User: The target is the bacterial addiction module toxin RelE: MEWKIEFYNETVKNDVGKLHPTIKAKFEAIKDKMLEQGPDIGMPFTRAMGKGLFEIRAKGQAGIARGLFCIVSNSTIVILHVFIKKTESTPKKELELAIKRMKKVKNHDI
The starting design is an 86-residue minibinder: TIDEVLEIIEEIDNEIDEVFMKIMDIEEEMGDDEEFDYAAELSSGSSDEKTQELVRALRELRRLYEEQSVFYAEFWRLLDEEEARQ

The two are predicted to dock like this:
């Protein structure tokens, strides 16, 4: 099985690139595991959120980053959104963005 | 309401972060080069104190994920209902 990881757009790719180095290193390691084993590598690093949406949780010295992704076709993982969790913010905005992007990617006709 | 469900999800997510940080700290104490099979450790019942501490934290994380999943299911249901009314 050959898995691929794509970014929704250059903004998402750049957001990953801007992560604190210790968080980025963990995020990249999780991506490498998903490429080897498939996207469902499981607890503690990934989990299903329902409706085809998944999350990555990566801890570094500067905090925890969350990545939201989906699977298209039978082999492509699309990273939809990456953000640093803020302790007093709701996830609504981040979730709505990822859901909107997932619908576009799965719909193809946008 | 959707906002109330999302608030609960975030409260549980904060608890998840605390347990997640504990798990990561325990793994650092056990060594970076150690290849670790989380599923096997949950089922094996090790007598090593550090491994037992990790298993307890992993069980708590699983409990929290399962609890949060109930509210994600409600979130999706409410979202589908809202879209159907549009």
């Amino acid at each position: 099985m050959e898995w691929k990881i794509e970014f929704y757009n250059e903004t998402v790719k750049n957001d990953v690139g801007k992560l604190h180095p210790t968080i980025k290193a963990k995020f990249e390691a999780i991506k490498d595991k998903m490429l080897e084993q498939g996207p469902d590598i499981g607890m503690p690093f990934t989990r299903a959120m329902g409706k085809g949406l998944f999350e990555i949780r990566a801890k570094g010295q500067a905090g925890i980053a969350r990545g939201l992704f989906c699977i298209v076709s039978n082999s492509t993982i699309v990273i939809l959104h990456v953000f640093i969790k803020k302790t007093e913010s709701t996830p609504k905005k981040e979730l709505e963005l990822a859901i909107k992007r997932m619908k576009k990617v799965k719909n193809h006709d946008i | 309401t959707i906002d109330e469900v999302l608030e609960i999800i975030e409260e549980i997510d904060n608890e998840i972060d605390e347990v997640f940080m504990k798990i990561m700290d325990i793994e650092e104490e056990m060594g970076d080069d150690e290849e670790f099979d989380y599923a096997a450790e949950l089922s094996s019942g090790s007598s090593d104190e550090k491994t037992q501490e990790l298993v307890r934290a992993l069980r708590e994380l699983r409990r929290l994920y399962e609890e949060q999943s109930v509210f994600y299911a409600e979130f999706w249901r409410l979202l589908d209902e809202e879209e159907a009314r549009q």
How does it sit?

Model: Its first and third helices make most of the contacts. On helix 1, D13 and D17 pair with RelE's R57 and K85, while F20 rests against target P44, R57 and K59. Helix 3 runs past target M43 and R47, setting binder W76 against target G50, K51, L53 and I99. All structures and binding outcomes here are computed rather than measured.

User: True or false: mutating the binder from D to E at position 13, E to Q at position 28 and R to E at position 62 improves binding.

Model: False, a tie is predicted, so the start remains the running best. The longer E13 keeps salt bridges to target R57 and R66 but loses K85. Binder position 62 still touches target M43, and position 28 has no lasting contact.

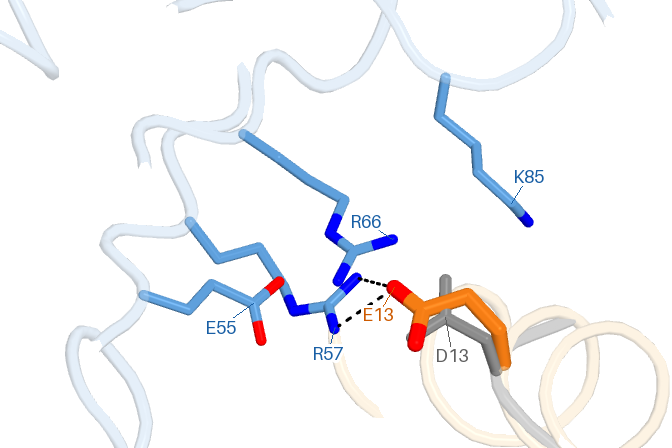
D to E at position 13 near target E55, R57, R66 and K85, with the old side chain gray, the new orange and target residues blue. Each close-up shows one of several predicted models, with close polar atoms joined by dashes; the text goes by what most predictions agree on, which may be fewer bonds.

User: Would L to W at position 6, M to I at position 21 and Y to D at position 72 improve our hit?

Model: No, it is modelled as a lateral change. The larger W6 adds target T90 and L95, and I21 adds target I64. Binder D72 trades packing against target M49 for a salt bridge to R47, so gains and losses may cancel.

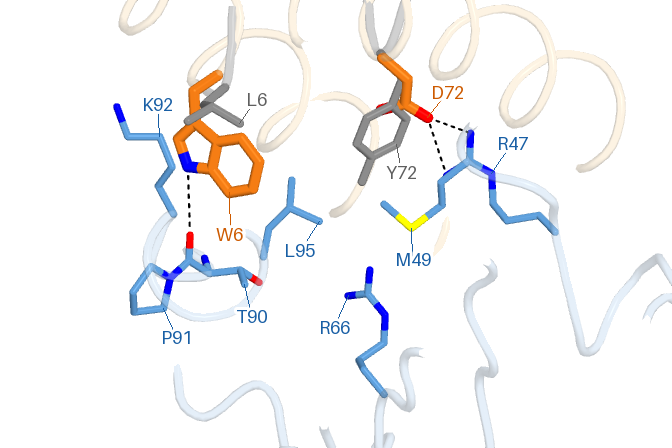
L to W at position 6 and Y to D at position 72, near target R47, M49, T90 and L95.

User: Is binding worse or better with D to G at position 3 and D to E at position 80?

Model: Neither; predicted binding is unchanged. Binder E80 preserves the salt bridge to target K51, while G3 gives up one to target K92, which appears dispensable.

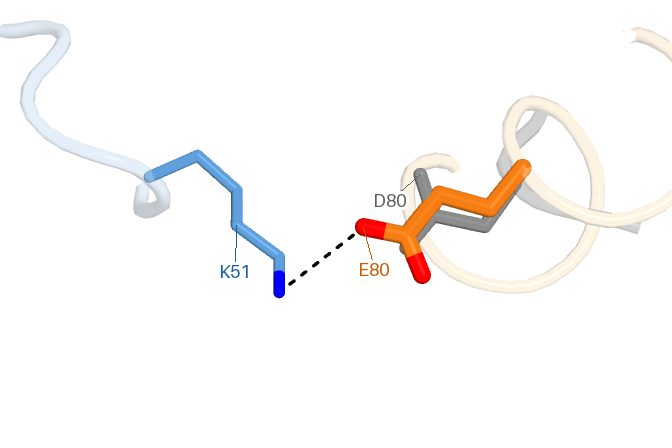
D to E at position 80, beside target K51.

User: True or false: M to A at position 21, E to G at position 27 and E to M at position 34 would outperform the running best.

Model: True, by prediction, and this mutant becomes the running best. In the binder's loop, previously unengaged position 34 now lies against target K26, A29 and F45, with a backbone hydrogen bond to K33. Neighbouring D33 gains a salt bridge to target K26. A21 still meets target K59, and G27 loses only a glancing contact. The new hydrophobic patch plausibly helps, though no mutation is isolated.

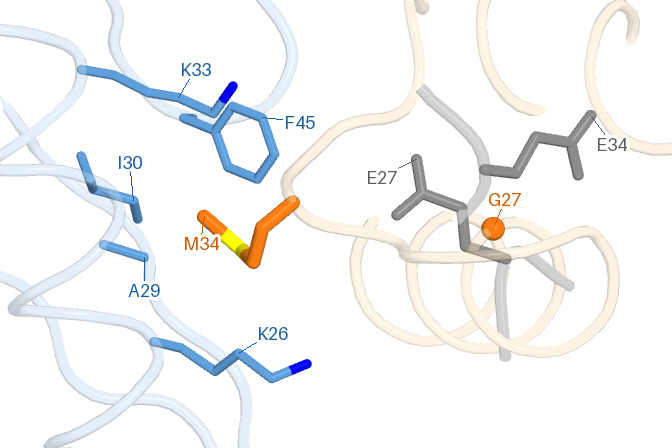
E to M at position 34 and E to G at position 27 near target K26, A29 and F45, with the old binder overlaid on the new pose.

User: Would E to A at position 10, N to E at position 14 and D to A at position 33 be an improvement?

Model: No, a sideways move is expected. E14 turns a hydrogen bond with target K85 into a salt bridge, but the alanines lose the bridge to target K26 and most contact with P91.

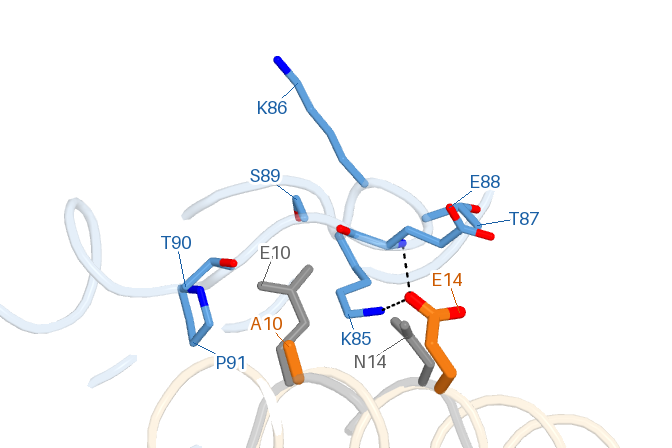
E to A at position 10 and N to E at position 14, near target K85, E88 and P91.

User: Is binding worse or better with A to Q at position 21, Y to L at position 38, Q to W at position 68 and Y to W at position 72?

Model: Worse, in the prediction. On helix 2, L38 loses the tyrosine's packing against target P44 and F45. The tryptophans add packing, but binder positions 65 and 68 lose hydrogen bonds to target R47. Either loss could matter.

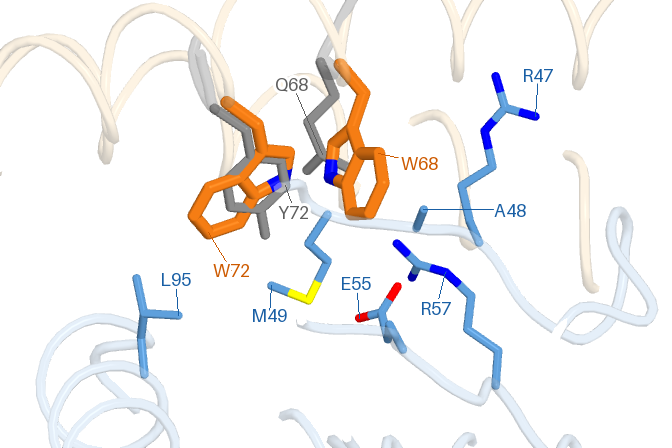
Q to W at position 68 and Y to W at position 72, near target R47, M49 and L95.

User: True or false: F to L at position 20, E to V at position 35 and L to I at position 61 would beat the running best.

Model: False, they are predicted to tie. The smaller L20 loses target A58 and I64, and I61 loses target M43. Loop residue V35 reaches target F45, perhaps compensating.

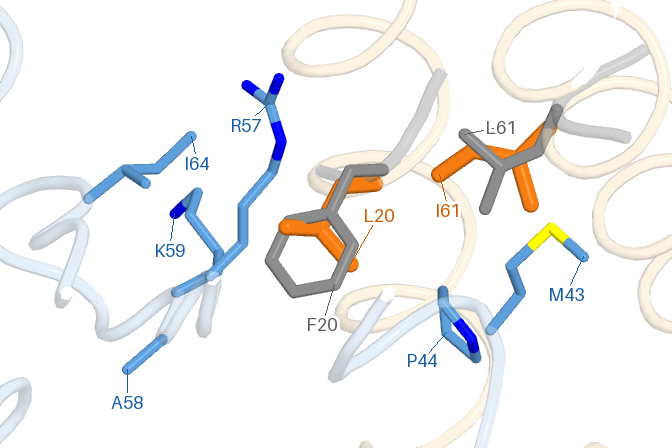
F to L at position 20 and L to I at position 61, near target M43, P44, A58 and I64.

User: Would E to G at position 10 and D to S at position 33 improve our hit?

Model: No, computed binding stays about level. G10 only grazes target P91, and S33 replaces the salt bridge to target K26 with a hydrogen bond. Neither acid seems essential.

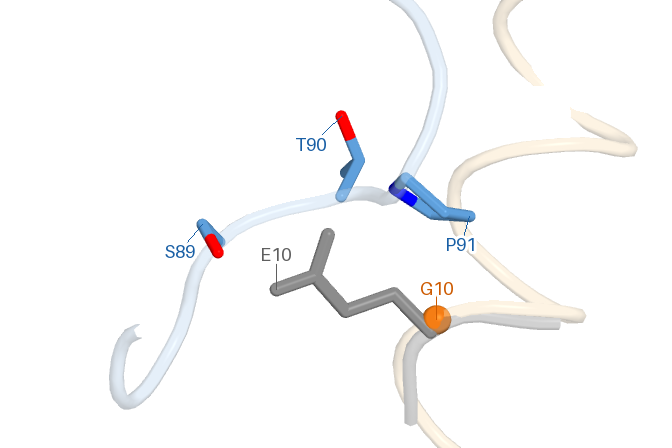
E to G at position 10, near target S89, T90 and P91.

User: Is binding worse or better with D to P at position 33, M to L at position 34 and Y to W at position 65?

Model: Neither, as modelled. The loop loses its salt bridge and some packing, yet L34 holds target K33 and F45, suggesting another hydrophobic residue can serve. W65 packs against target P44 instead of hydrogen bonding to it.

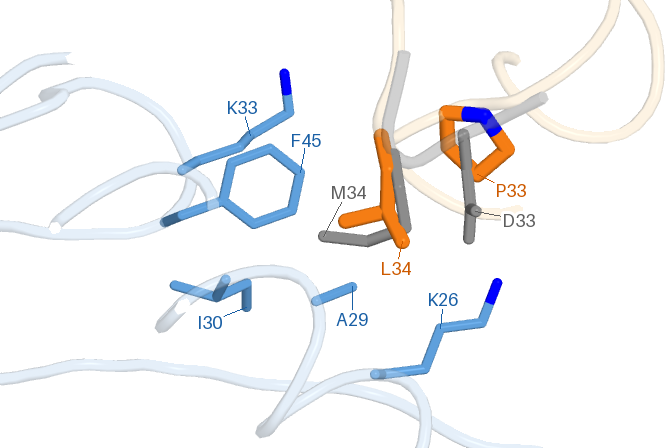
M to L at position 34 and D to P at position 33, near target K26, K33 and F45.

User: True or false: D to L at position 17, A to F at position 21, D to K at position 33 and R to K at position 62 would outperform the running best.

Model: False, this mutant is predicted to underperform. Uncharged L17 loses salt bridges to target R57 and K85, although F21 adds contact with target I64. The loop's bridge also goes, but earlier mutants tolerate that, making position 17 the likelier cause.

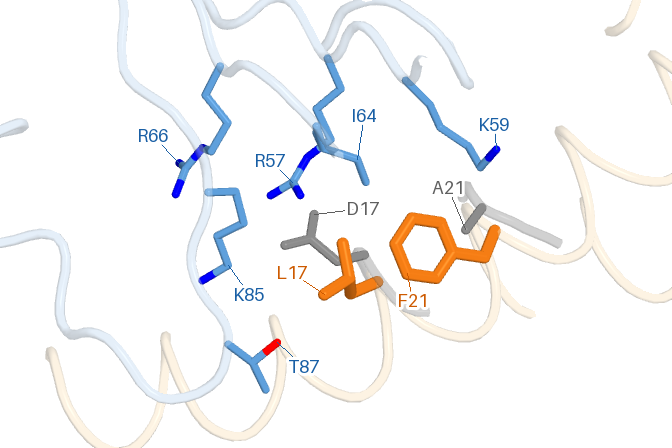
D to L at position 17 and A to F at position 21, near target R57, I64 and K85.

User: Would swapping in E to K at position 10, L to I at position 58, Q to Y at position 68 and Y to R at position 72 help?

Model: No, a large setback is predicted. Binder positions 65, 68 and 69 all lose hydrogen bonds to target R47, and K10 shifts from target P91 to E88 and S89. Adding positive charge against this basic surface may compound the damage.

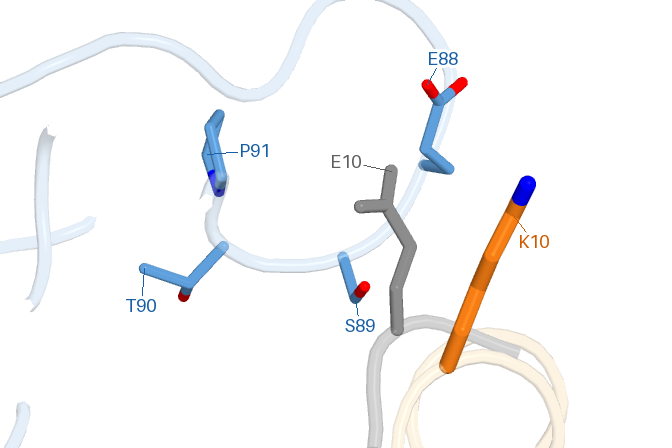
E to K at position 10, near target E88, S89 and P91.

User: Is binding worse or better with D to E at position 17, I to Y at position 23, D to W at position 33 and W to L at position 76?

Model: Worse, by prediction. L76 loses target L53 and the hydrogen bond to M49's backbone, while E17 loses the bridge to target R57. New packing by Y23 and W33 around target F45 apparently cannot compensate.

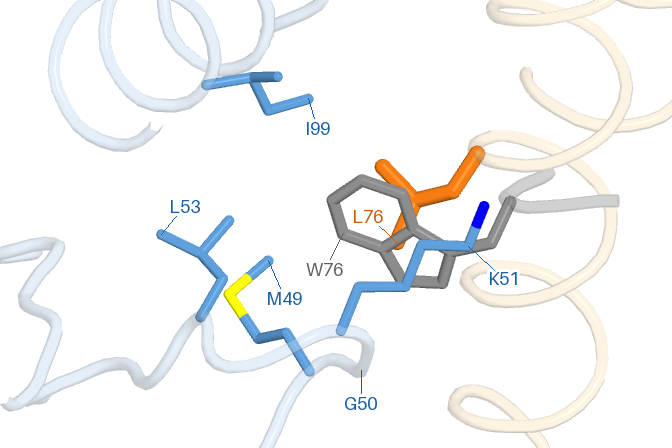
W to L at position 76, near target M49, L53 and I99.

User: True or false: I to V at position 8 and E to G at position 10 would beat the running best.

Model: False, a tie is expected. Position 8 makes no stable contact either way, and G10 again gives up most contact with target P91 at little apparent cost.

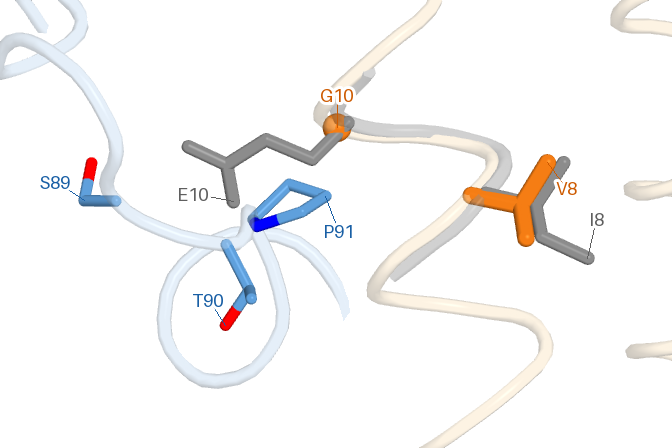
E to G at position 10 and I to V at position 8, with target S89, T90 and P91.

User: Would N to D at position 14, E to Q at position 29, E to P at position 49 and E to R at position 66 improve our hit?

Model: Yes, a predicted improvement, and all four carry forward. On helix 1, D14 converts a hydrogen bond with target K85 into a salt bridge. The other three make no persistent target contact but may contribute, since the earlier E14 mutant forms that bridge and only ties.

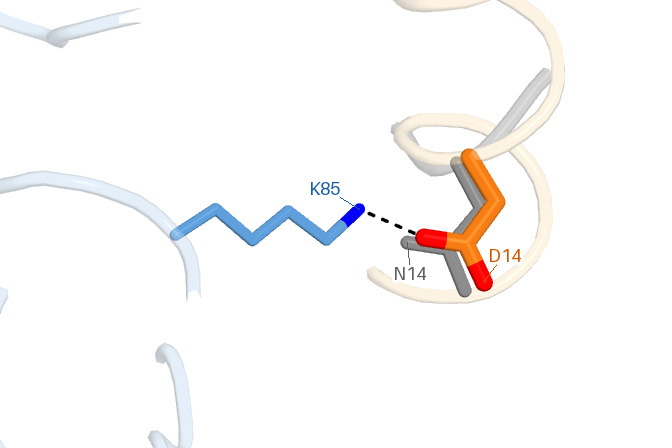
N to D at position 14, beside target K85.

User: Is binding worse or better with D to H at position 13, L to Y at position 61, Q to Y at position 68 and W to Y at position 76?

Model: Worse, as computed. H13 forfeits salt bridges to target R57, R66 and K85. Binder Y68 and Y76 lose hydrogen bonds to target R47 and M49 respectively, so the blame cannot be pinned on one mutation.

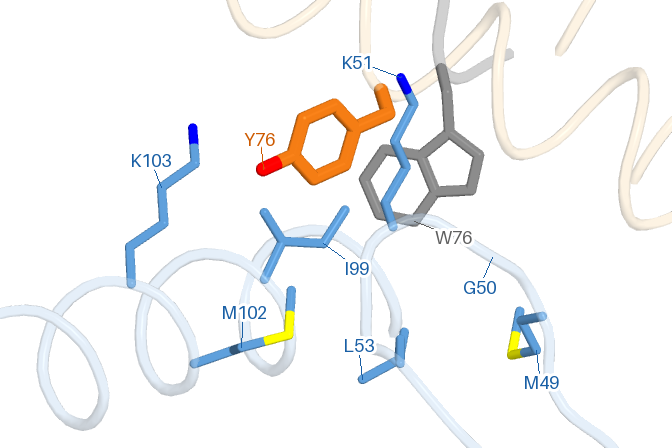
W to Y at position 76, near target M49, K51, I99 and K103.

User: True or false: T to G at position 1 and Y to L at position 65 would outperform the running best.

Model: True, in the prediction, and both are kept. On helix 3, L65 retains target M43 and R47 but drops the hydrogen bond to P44, while binder F20 regains target I64. Position 1 stays unengaged. Leucine may fit more easily, though the contacts do not clearly explain the gain.

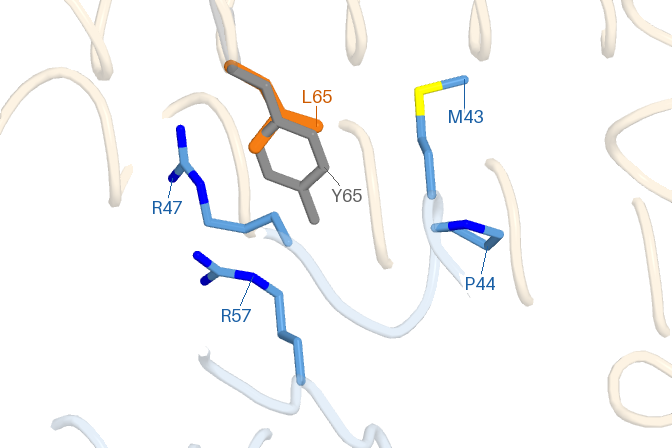
Y to L at position 65, near target M43, P44 and R47.

User: Would D to F at position 3, M to F at position 24 and W to H at position 76 be an improvement?

Model: No, predicted binding falls sharply. H76 hydrogen bonds to the target backbone but loses L53 and I99, suggesting tryptophan's bulk matters. F24 also loses target P44 and F45, and F3 the bridge to target K92.

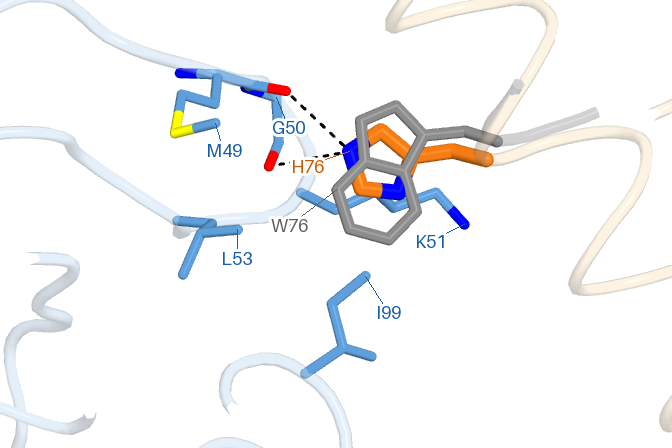
W to H at position 76, near target M49, G50, L53 and I99.

User: Which design comes out best?

Model: The one combining A21, G27 and M34, then D14, Q29, P49 and R66, then G1 and L65. It is predicted to bind far better than the start: GIDEVLEIIEEIDDEIDEVFAKIMDIGEQMGDDMEFDYAAELSSGSSDPKTQELVRALRELRRLLREQSVFYAEFWRLLDEEEARQ

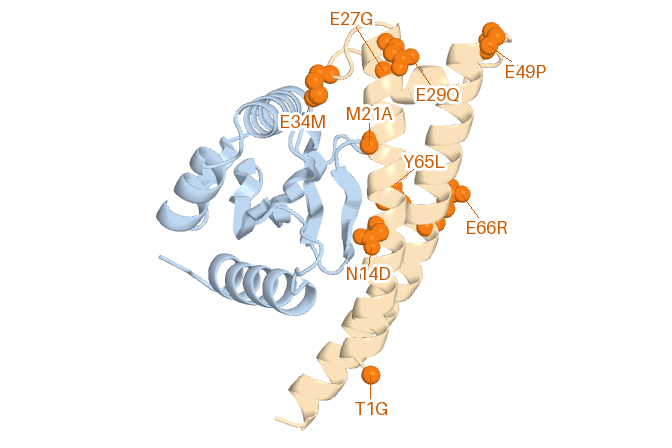
The final complex, with RelE pale blue, the binder pale orange and side chains differing from the start as orange spheres.

User: What does RelE want from a binder?

Model: The predictions favor acids at binder positions 13, 14 and 17, facing the target's R57, R66 and K85 cluster. They favor hydrophobic side chains at positions 20, 24, 34, 38, 61 and 65 around target M43, P44 and F45, and hydrogen bonding partners at 68 and 69 for target R47. At 76 they favor tryptophan, which both bonds to the target backbone and reaches L53 and I99.

Because mutations come in groups, the cautions are inferences: avoid removing the acids at 13 and 17, shrinking 38 or 76, placing aromatics at 68, or adding positive charge at 10 and 72.